A binder for this bacterial protein of the polyketide cyclase / dehydrase and lipid transport family faces a mixed surface. An exposed strand edge offers backbone hydrogen bonds, while nearby aromatic and aliphatic side chains lie among charged ones. Any polar group that the binder covers gives up water and needs a partner in return.

Target sequence: MPRMPRPGAVRDRHGLTLPRGERVLAWARAADGSVVAGSRDALHAAEPDGGTLRIAWEQVEAADWDQDTGVLRVSEVGAWGSARPEHAWTFEDTGRLLELVRERVTASVLFQRHVPVAGRRGLRVIARRAPSGAAPVQWVYEYDEGLDPDDPTVRASAAAALAQAREQLGEL

Starting minibinder, 70 residues: MIKIDLNKILFNILKDVDPKDKSPKWMKVDFKIRYNGQLYKVRGRALVRAKKDGIYEILRKKFEIEPYNE

Here is the predicted structure of the unmutated complex.
Amino acid sequence: MPRMPRPGAVRDRHGLTLPRGERVLAWARAADGSVVAGSRDALHAAEPDGGTLRIAWEQVEAADWDQDTGVLRVSEVGAWGSARPEHAWTFEDTGRLLELVRERVTASVLFQRHVPVAGRRGLRVIARRAPSGAAPVQWVYEYDEGLDPDDPTVRASAAAALAQAREQLGEL
Amino acid sequence: MIKIDLNKILFNILKDVDPKDKSPKWMKVDFKIRYNGQLYKVRGRALVRAKKDGIYEILRKKFEIEPYNE
Repeated sequence: MPRMPRPGAVRDRHGLTLPRGERVLAWARAADGSVVAGSRDALHAAEPDGGTLRIAWEQVEAADWDQDTGVLRVSEVGAWGSARPEHAWTFEDTGRLLELVRERVTASVLFQRHVPVAGRRGLRVIARRAPSGAAPVQWVYEYDEGLDPDDPTVRASAAAALAQAREQLGEL
Repeated sequence: MIKIDLNKILFNILKDVDPKDKSPKWMKVDFKIRYNGQLYKVRGRALVRAKKDGIYEILRKKFEIEPYNE
């Protein structure tokens, strides 16, 4: 008989609490009995004592694998006023978990360039990719202070810079 | 923002922006980030605008990035 889940979450057979529609893509059991798993959007863990953990991939500051000791260490971006959480698990066999973690954590700024418009002032054109892999490339303009983003000359420069950036990113 | 993880800063600024609302909005900036072993606190606000075609603009930055020790 199914257990009654919390609203908006489903507990799987490993004791993980997953949002509705989120599936385990890879998992491994740690030496302490914890199950650590990755979904499209997050890293999850279920501890033997019933504790659970969910870290959105975007909130993973760093993930480090020590091949000699078999330890995976994960740190989170912390909220203001809170200690920055750090987690570590020892694995003898990571299955596909380590590959998934590497894939999700390597999201980065794909392109950035500052383009001057008025003397040294201008804008930065940025392309970034979220770790989930499901989101499209996001383009961002970041304007230097003192520049009017709605000035026709600034807008023309921004459009030209974006066009050049898209061309370069296509070749990468 | 030299030496700071730009992707994580942009994520935290833009995560709650409604892409259907094209007006400028002040977004709260209130988070911590680690870069090259150093913790930083990032506090304040940023003026952000969503554009057509999924492009975003950071129109003004009124936040500070301060290092601190654990």

All structures here, and all verdicts on whether binding strengthens, weakens or holds, are computed rather than measured.

Initially, binder strand 3 pairs with the target strand spanning W139 to Y143, helix 1 meets target I126 and R128, and strands 1 and 2 cover target W80. Each mutant is made from the parent sequence, the best design so far. Residues belong to the binder unless labelled as the target's.

## Mutant 1

K to N at position 41 with E to T at position 57 is predicted to destabilize the complex greatly. In the parent, K41 on strand 2 rests against target W80, while E57 on strand 3 lies against target Y141 and Y143, hydrogen bonding to the latter. Shorter side chains may not reach these rings, but the mutant cannot be placed reliably.

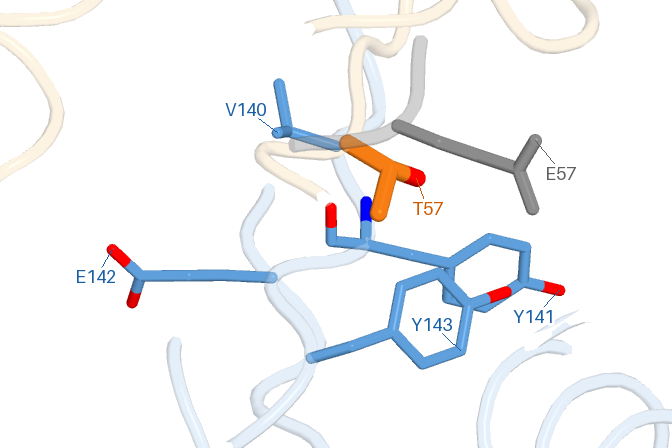
E to T at position 57, overlaid on the parent pose, with the old side chain gray, the new one orange and target V140 to Y143 blue. Only one of the repeated predictions is pictured each time, with dashes for its possible hydrogen bonds; only those that persist from model to model count as bonds in the text.

## Mutant 2

Combining K to L at position 8 and E to D at position 57 gives a large predicted destabilization. K8, in helix 1, donates a hydrogen bond to the backbone of target V60, which leucine's side chain cannot do. Aspartate keeps the charge of E57 with less reach. No dependable pose shows which loss matters.

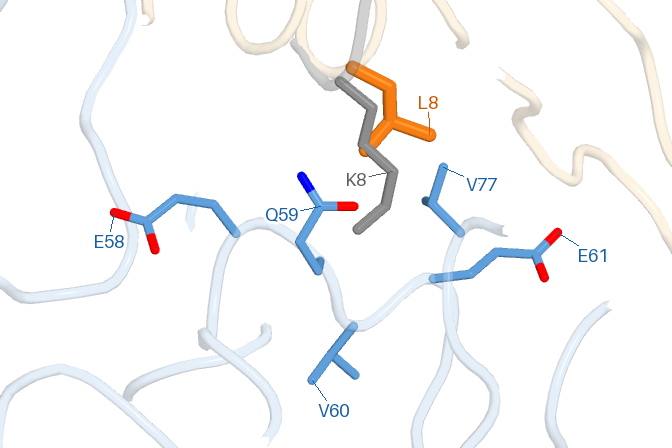
K to L at position 8, overlaid on the parent pose near target V60, E61 and V77.

## Mutant 3

K to E at position 8, L to Q at position 14 and I to F at position 55 are predicted to destabilize the complex severely. The pose is uncertain, but E8 may repel target E61, and phenylalanine may crowd the space I55 occupies against target W139, Y141 and L162. The parent's L14 only grazes the target.

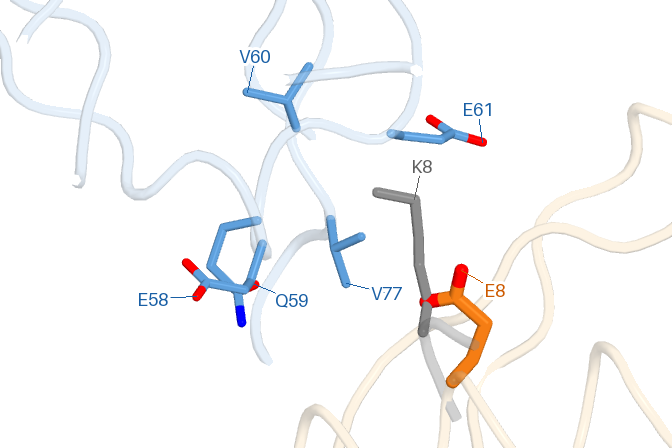
K to E at position 8, overlaid on the parent pose near target E58 and E61.

## Mutant 4

D to L at position 30, L to E at position 39 and E to L at position 57 together bring a large predicted loss of stability, with no trustworthy pose. In the parent's sheet, D30 touches target W80 and L39 touches target R84. Leucine cannot reproduce the hydrogen bond from E57 to target Y143, one possible contributor.

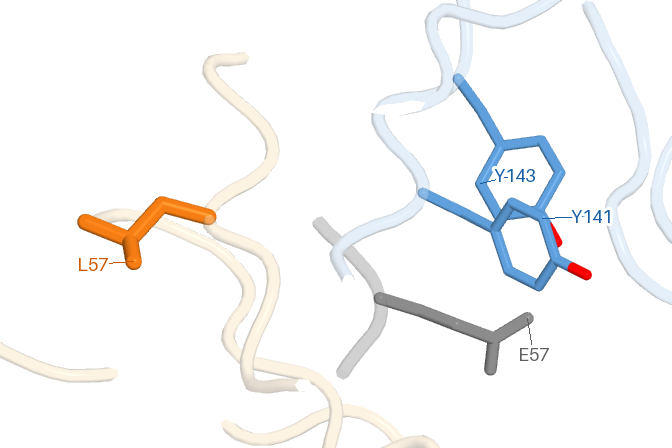
E to L at position 57, overlaid on the parent pose beside target Y141 and Y143.

## Mutant 5

R to T at position 43 is predicted to leave stability about unchanged. On strand 2, arginine leans on target W80, whereas threonine finds no lasting partner, so this contact appears dispensable. The starting design remains the parent sequence.

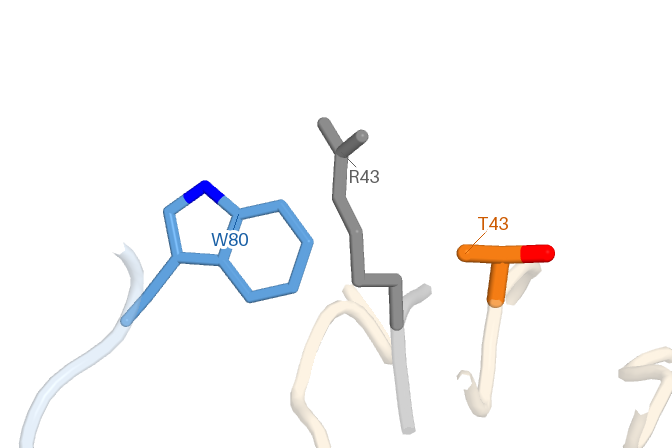
R to T at position 43, with target W80.

## Mutant 6

L to K at position 6 is predicted to stabilize the complex. This helix 1 residue exchanges a hydrophobic contact with target I126 for a place near the like charge of target R124, which hardly explains a gain. However, the binder shifts: N7 leaves target R128 to hydrogen bond with target Q112 and R124, and L10 meets target E142. The benefit may come from this repositioning. K6 is carried forward.

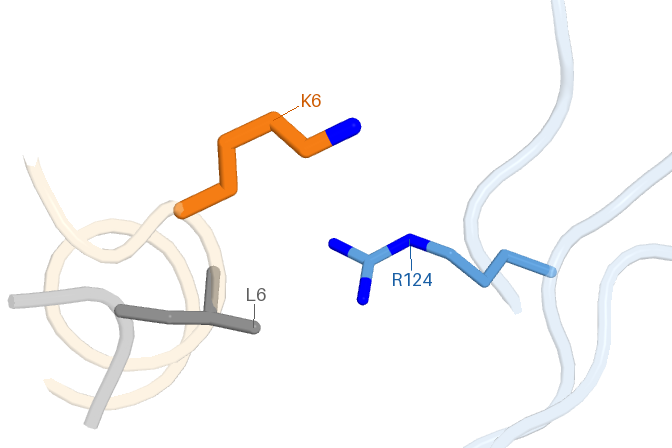
L to K at position 6 near target R124, with the old binder overlaid on the new pose.

## Mutant 7

With K to F at position 8, K to L at position 15 and D to W at position 53, the complex is predicted to be far less stable. K8 and loop residue D53 now only brush the target, but K15 in helix 1 hydrogen bonds to the backbone of target S82. Leucine would forfeit that bond, although the mutant's placement is unresolved.

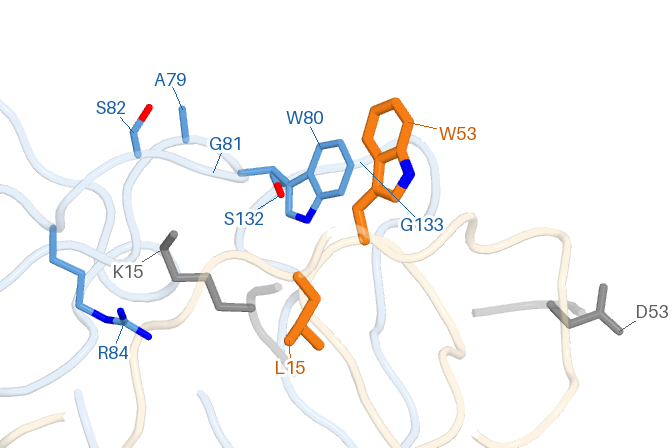
K to L at position 15 and D to W at position 53, overlaid on the parent pose with target S82, R84, S132 and G133.

## Mutant 8

K to L at position 15, Y to R at position 56 and K to L at position 61 are predicted to destabilize the complex sharply. No reliable pose emerges. Plausible costs include the K15 hydrogen bond, the contact of Y56 with target Q138, and the salt bridge from loop residue K61 to target E142.

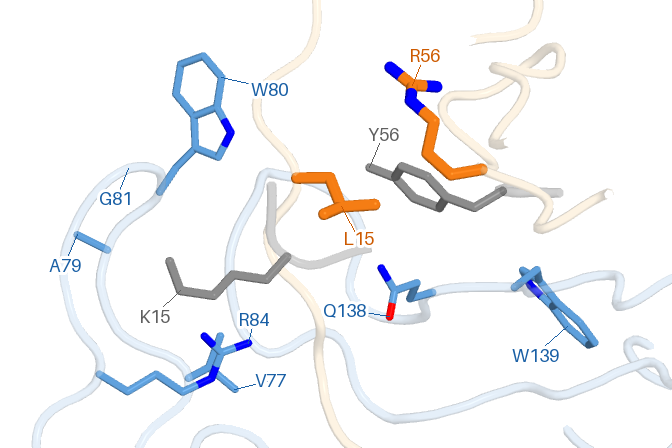
K to L at position 15 and Y to R at position 56, overlaid on the parent pose with target W80, R84, Q138 and W139.

## Mutant 9

For N to G at position 36 with E to Y at position 57, the prediction is strong destabilization. The loop at position 36 loses its backbone hydrogen bond to target D64. Y57 still touches target Y141 and Y143, but without a hydrogen bond. The binder also moves, surrendering the N7 and L10 contacts gained in mutant 6, and a new salt bridge from K6 to target E142 apparently cannot compensate.

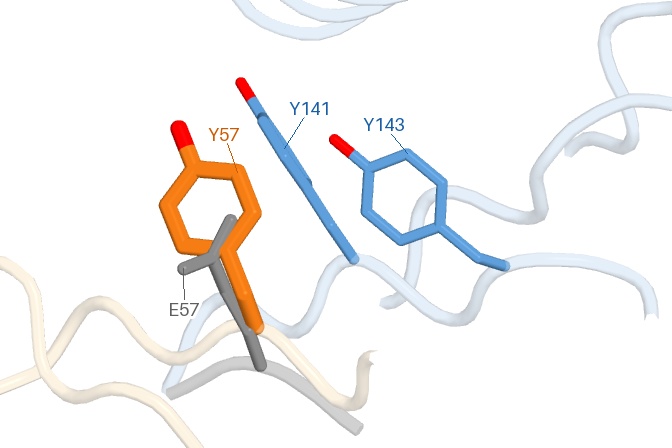
E to Y at position 57 beside target Y141 and Y143, with the old binder overlaid on the new pose.

## Mutant 10

K to Y at position 8 plus N to Y at position 36 is predicted to destabilize the complex greatly. Y8 reaches target V105 in a shifted pose, while Y36 lets go of target D64. The same N7 and L10 contacts disappear as in mutant 9, suggesting that the seating of helix 1 matters.

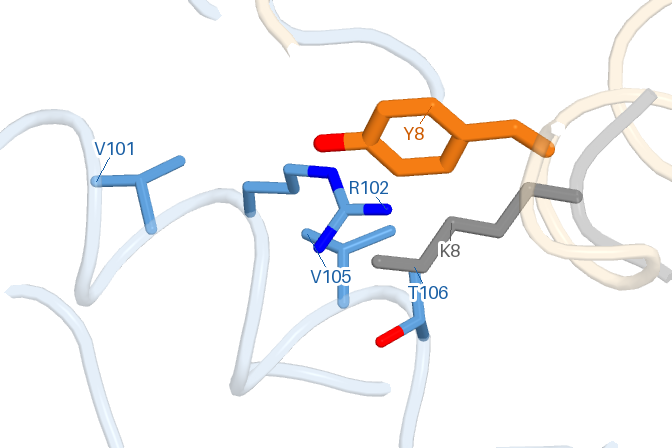
K to Y at position 8 near target V105, with the old binder overlaid on the new pose.

## Mutant 11

After N to L at position 12 and E to D at position 57, predicted stability falls steeply. N12, in helix 1, hydrogen bonds to target E61 and R84, which a hydrocarbon side chain cannot do. Aspartate may also fall short of target Y143, though the pose is too uncertain to tell.

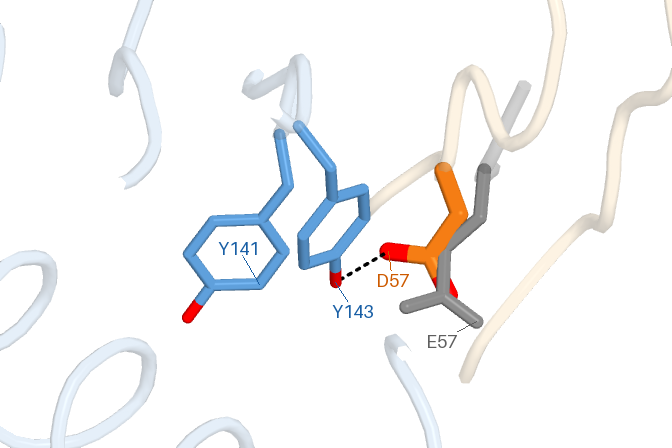
E to D at position 57, with target Y141 and Y143.

## Mutant 12

K to R at position 15 and L to S at position 59 are together predicted to stabilize the complex. Arginine keeps the hydrogen bond to target S82 and adds others to the backbone of target V77 and A79. Its broad guanidinium group probably suits this loop's carbonyls, despite nearby target R84. On strand 3, S59 retains leucine's contacts with target Y143 and P149. Neither mutation is tested alone, and both join the parent sequence.

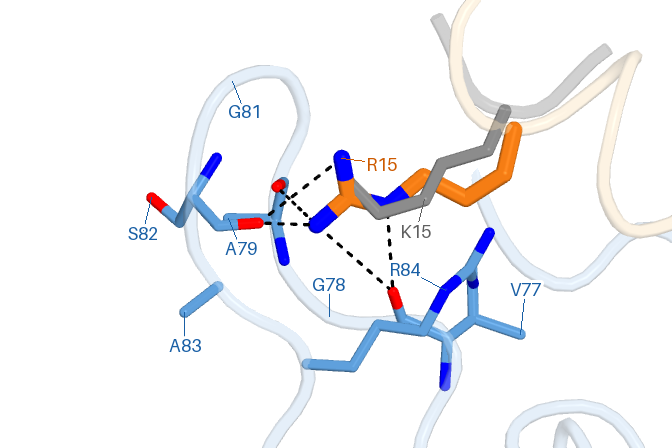
K to R at position 15, with target V77, A79, S82 and R84.

## Mutant 13

L to Y at position 10, N to E at position 12 and D to G at position 16 produce a large predicted destabilization. Y10 gains a hydrogen bond to target E142. E12 forms a salt bridge with target R84, but places a negative charge beside target E61, formerly a hydrogen bond partner. Glycine may loosen helix 1, where L14 loses target V140 and R15 its bond to target A79. These costs seem to outweigh the new bonds.

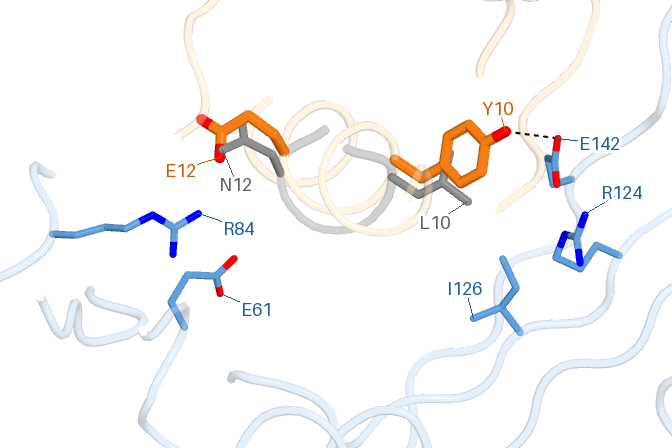
L to Y at position 10 and N to E at position 12, with target E61, R84 and E142.

## Mutant 14

R to K at position 15 with F to L at position 31 is predicted to destabilize the complex. Lysine retains none of arginine's hold on the target loop, consistent with mutant 12. Position 31, on strand 1, has no persistent target contact in either form, but could affect the binder's own fold.

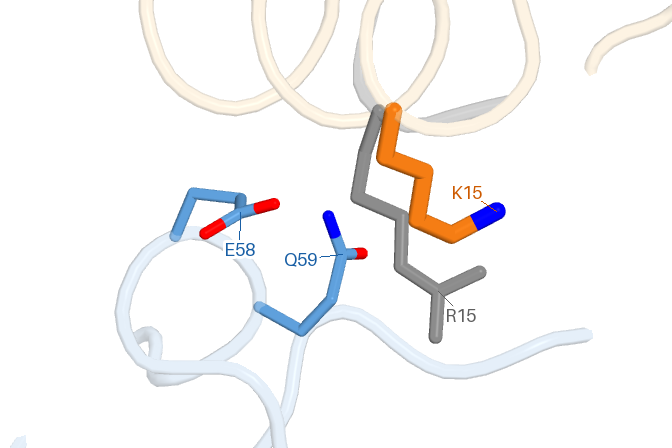
R to K at position 15, with target E58 and Q59 and the old binder overlaid on the new pose.

## Mutant 15

Pairing R to D at position 15 with Y to N at position 56 is predicted to destabilize the complex severely. Aspartate cannot donate to the loop's carbonyls, and asparagine offers target Q138 less surface than tyrosine. Without a credible pose, both explanations are tentative.

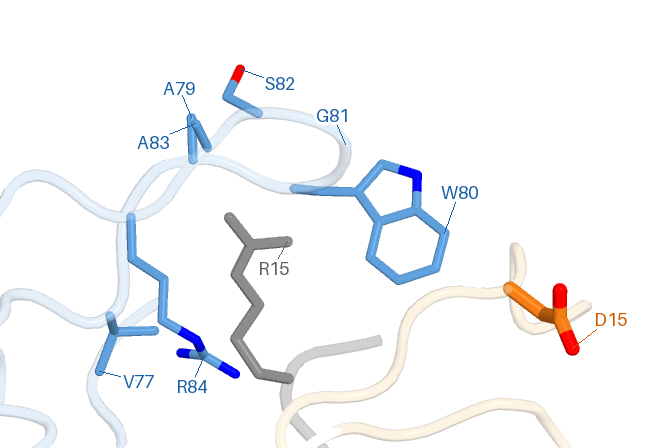
R to D at position 15, overlaid on the parent pose near target V77, A79 and S82.

## Mutant 16

K to R at position 8, G to N at position 54 and I to V at position 58 are predicted to stabilize the complex. Where lysine made only slight contact, R8 forms a salt bridge with target E61 and touches target A62. Loop residue N54 keeps its backbone pairing with target W139, hydrogen bonds to the backbone of target V137 and meets target A135 and Q138. V58 preserves the strand pairing but releases target V140, which L10 now touches. The contributions cannot be separated, and all three mutations are kept.

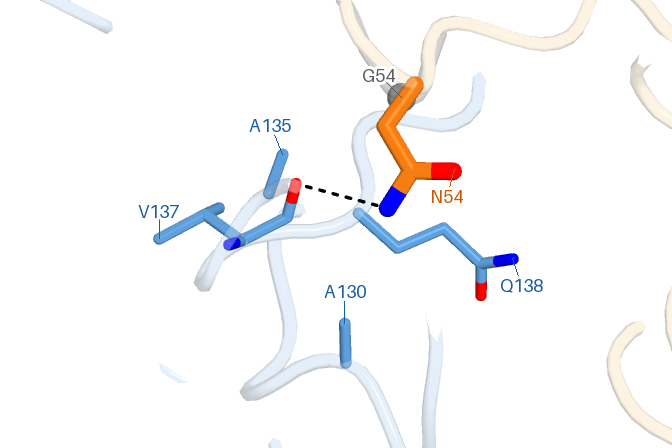
G to N at position 54, with target A130, A135, V137 and Q138.

## What the target wants

Mutant 16 is the best design, with a complex predicted to be far more stable than the starting one. It carries K6, R8, R15, N54, V58 and S59.

Final sequence: MIKIDKNRILFNILRDVDPKDKSPKWMKVDFKIRYNGQLYKVRGRALVRAKKDNIYEVSRKKFEIEPYNE

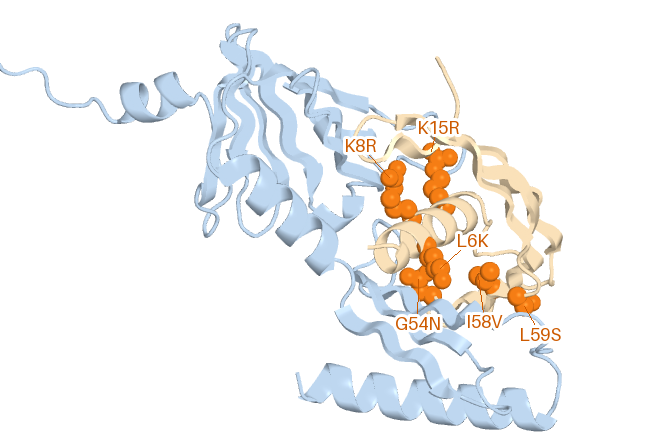
The final complex, with the target pale blue, the binder pale orange and side chains that differ from the start as orange spheres.

The predictions favor a binder whose backbone at positions 54, 56 and 58 pairs with target W139, Y141 and Y143. Alongside, the best design uses a polar amide at 54, an aromatic ring at 56 and glutamate at 57, while smaller residues suffice at 58 and 59. Every replacement of Y56 or E57 fares much worse, although always in company with other mutations.

On helix 1, the predictions favor arginine at 8 for target E61, arginine at 15 for the loop backbone, neutral hydrogen bonding amides at 7 and 12, and hydrophobic residues at 10, 11 and 14. Lysine at 6, the only gain isolated in a single mutation, seems to act by reseating the helix.

They disfavor mutants with hydrophobic or acidic residues at 8, 12 or 15, and those that detach the loop at 36 from target D64, even when new contacts appear elsewhere.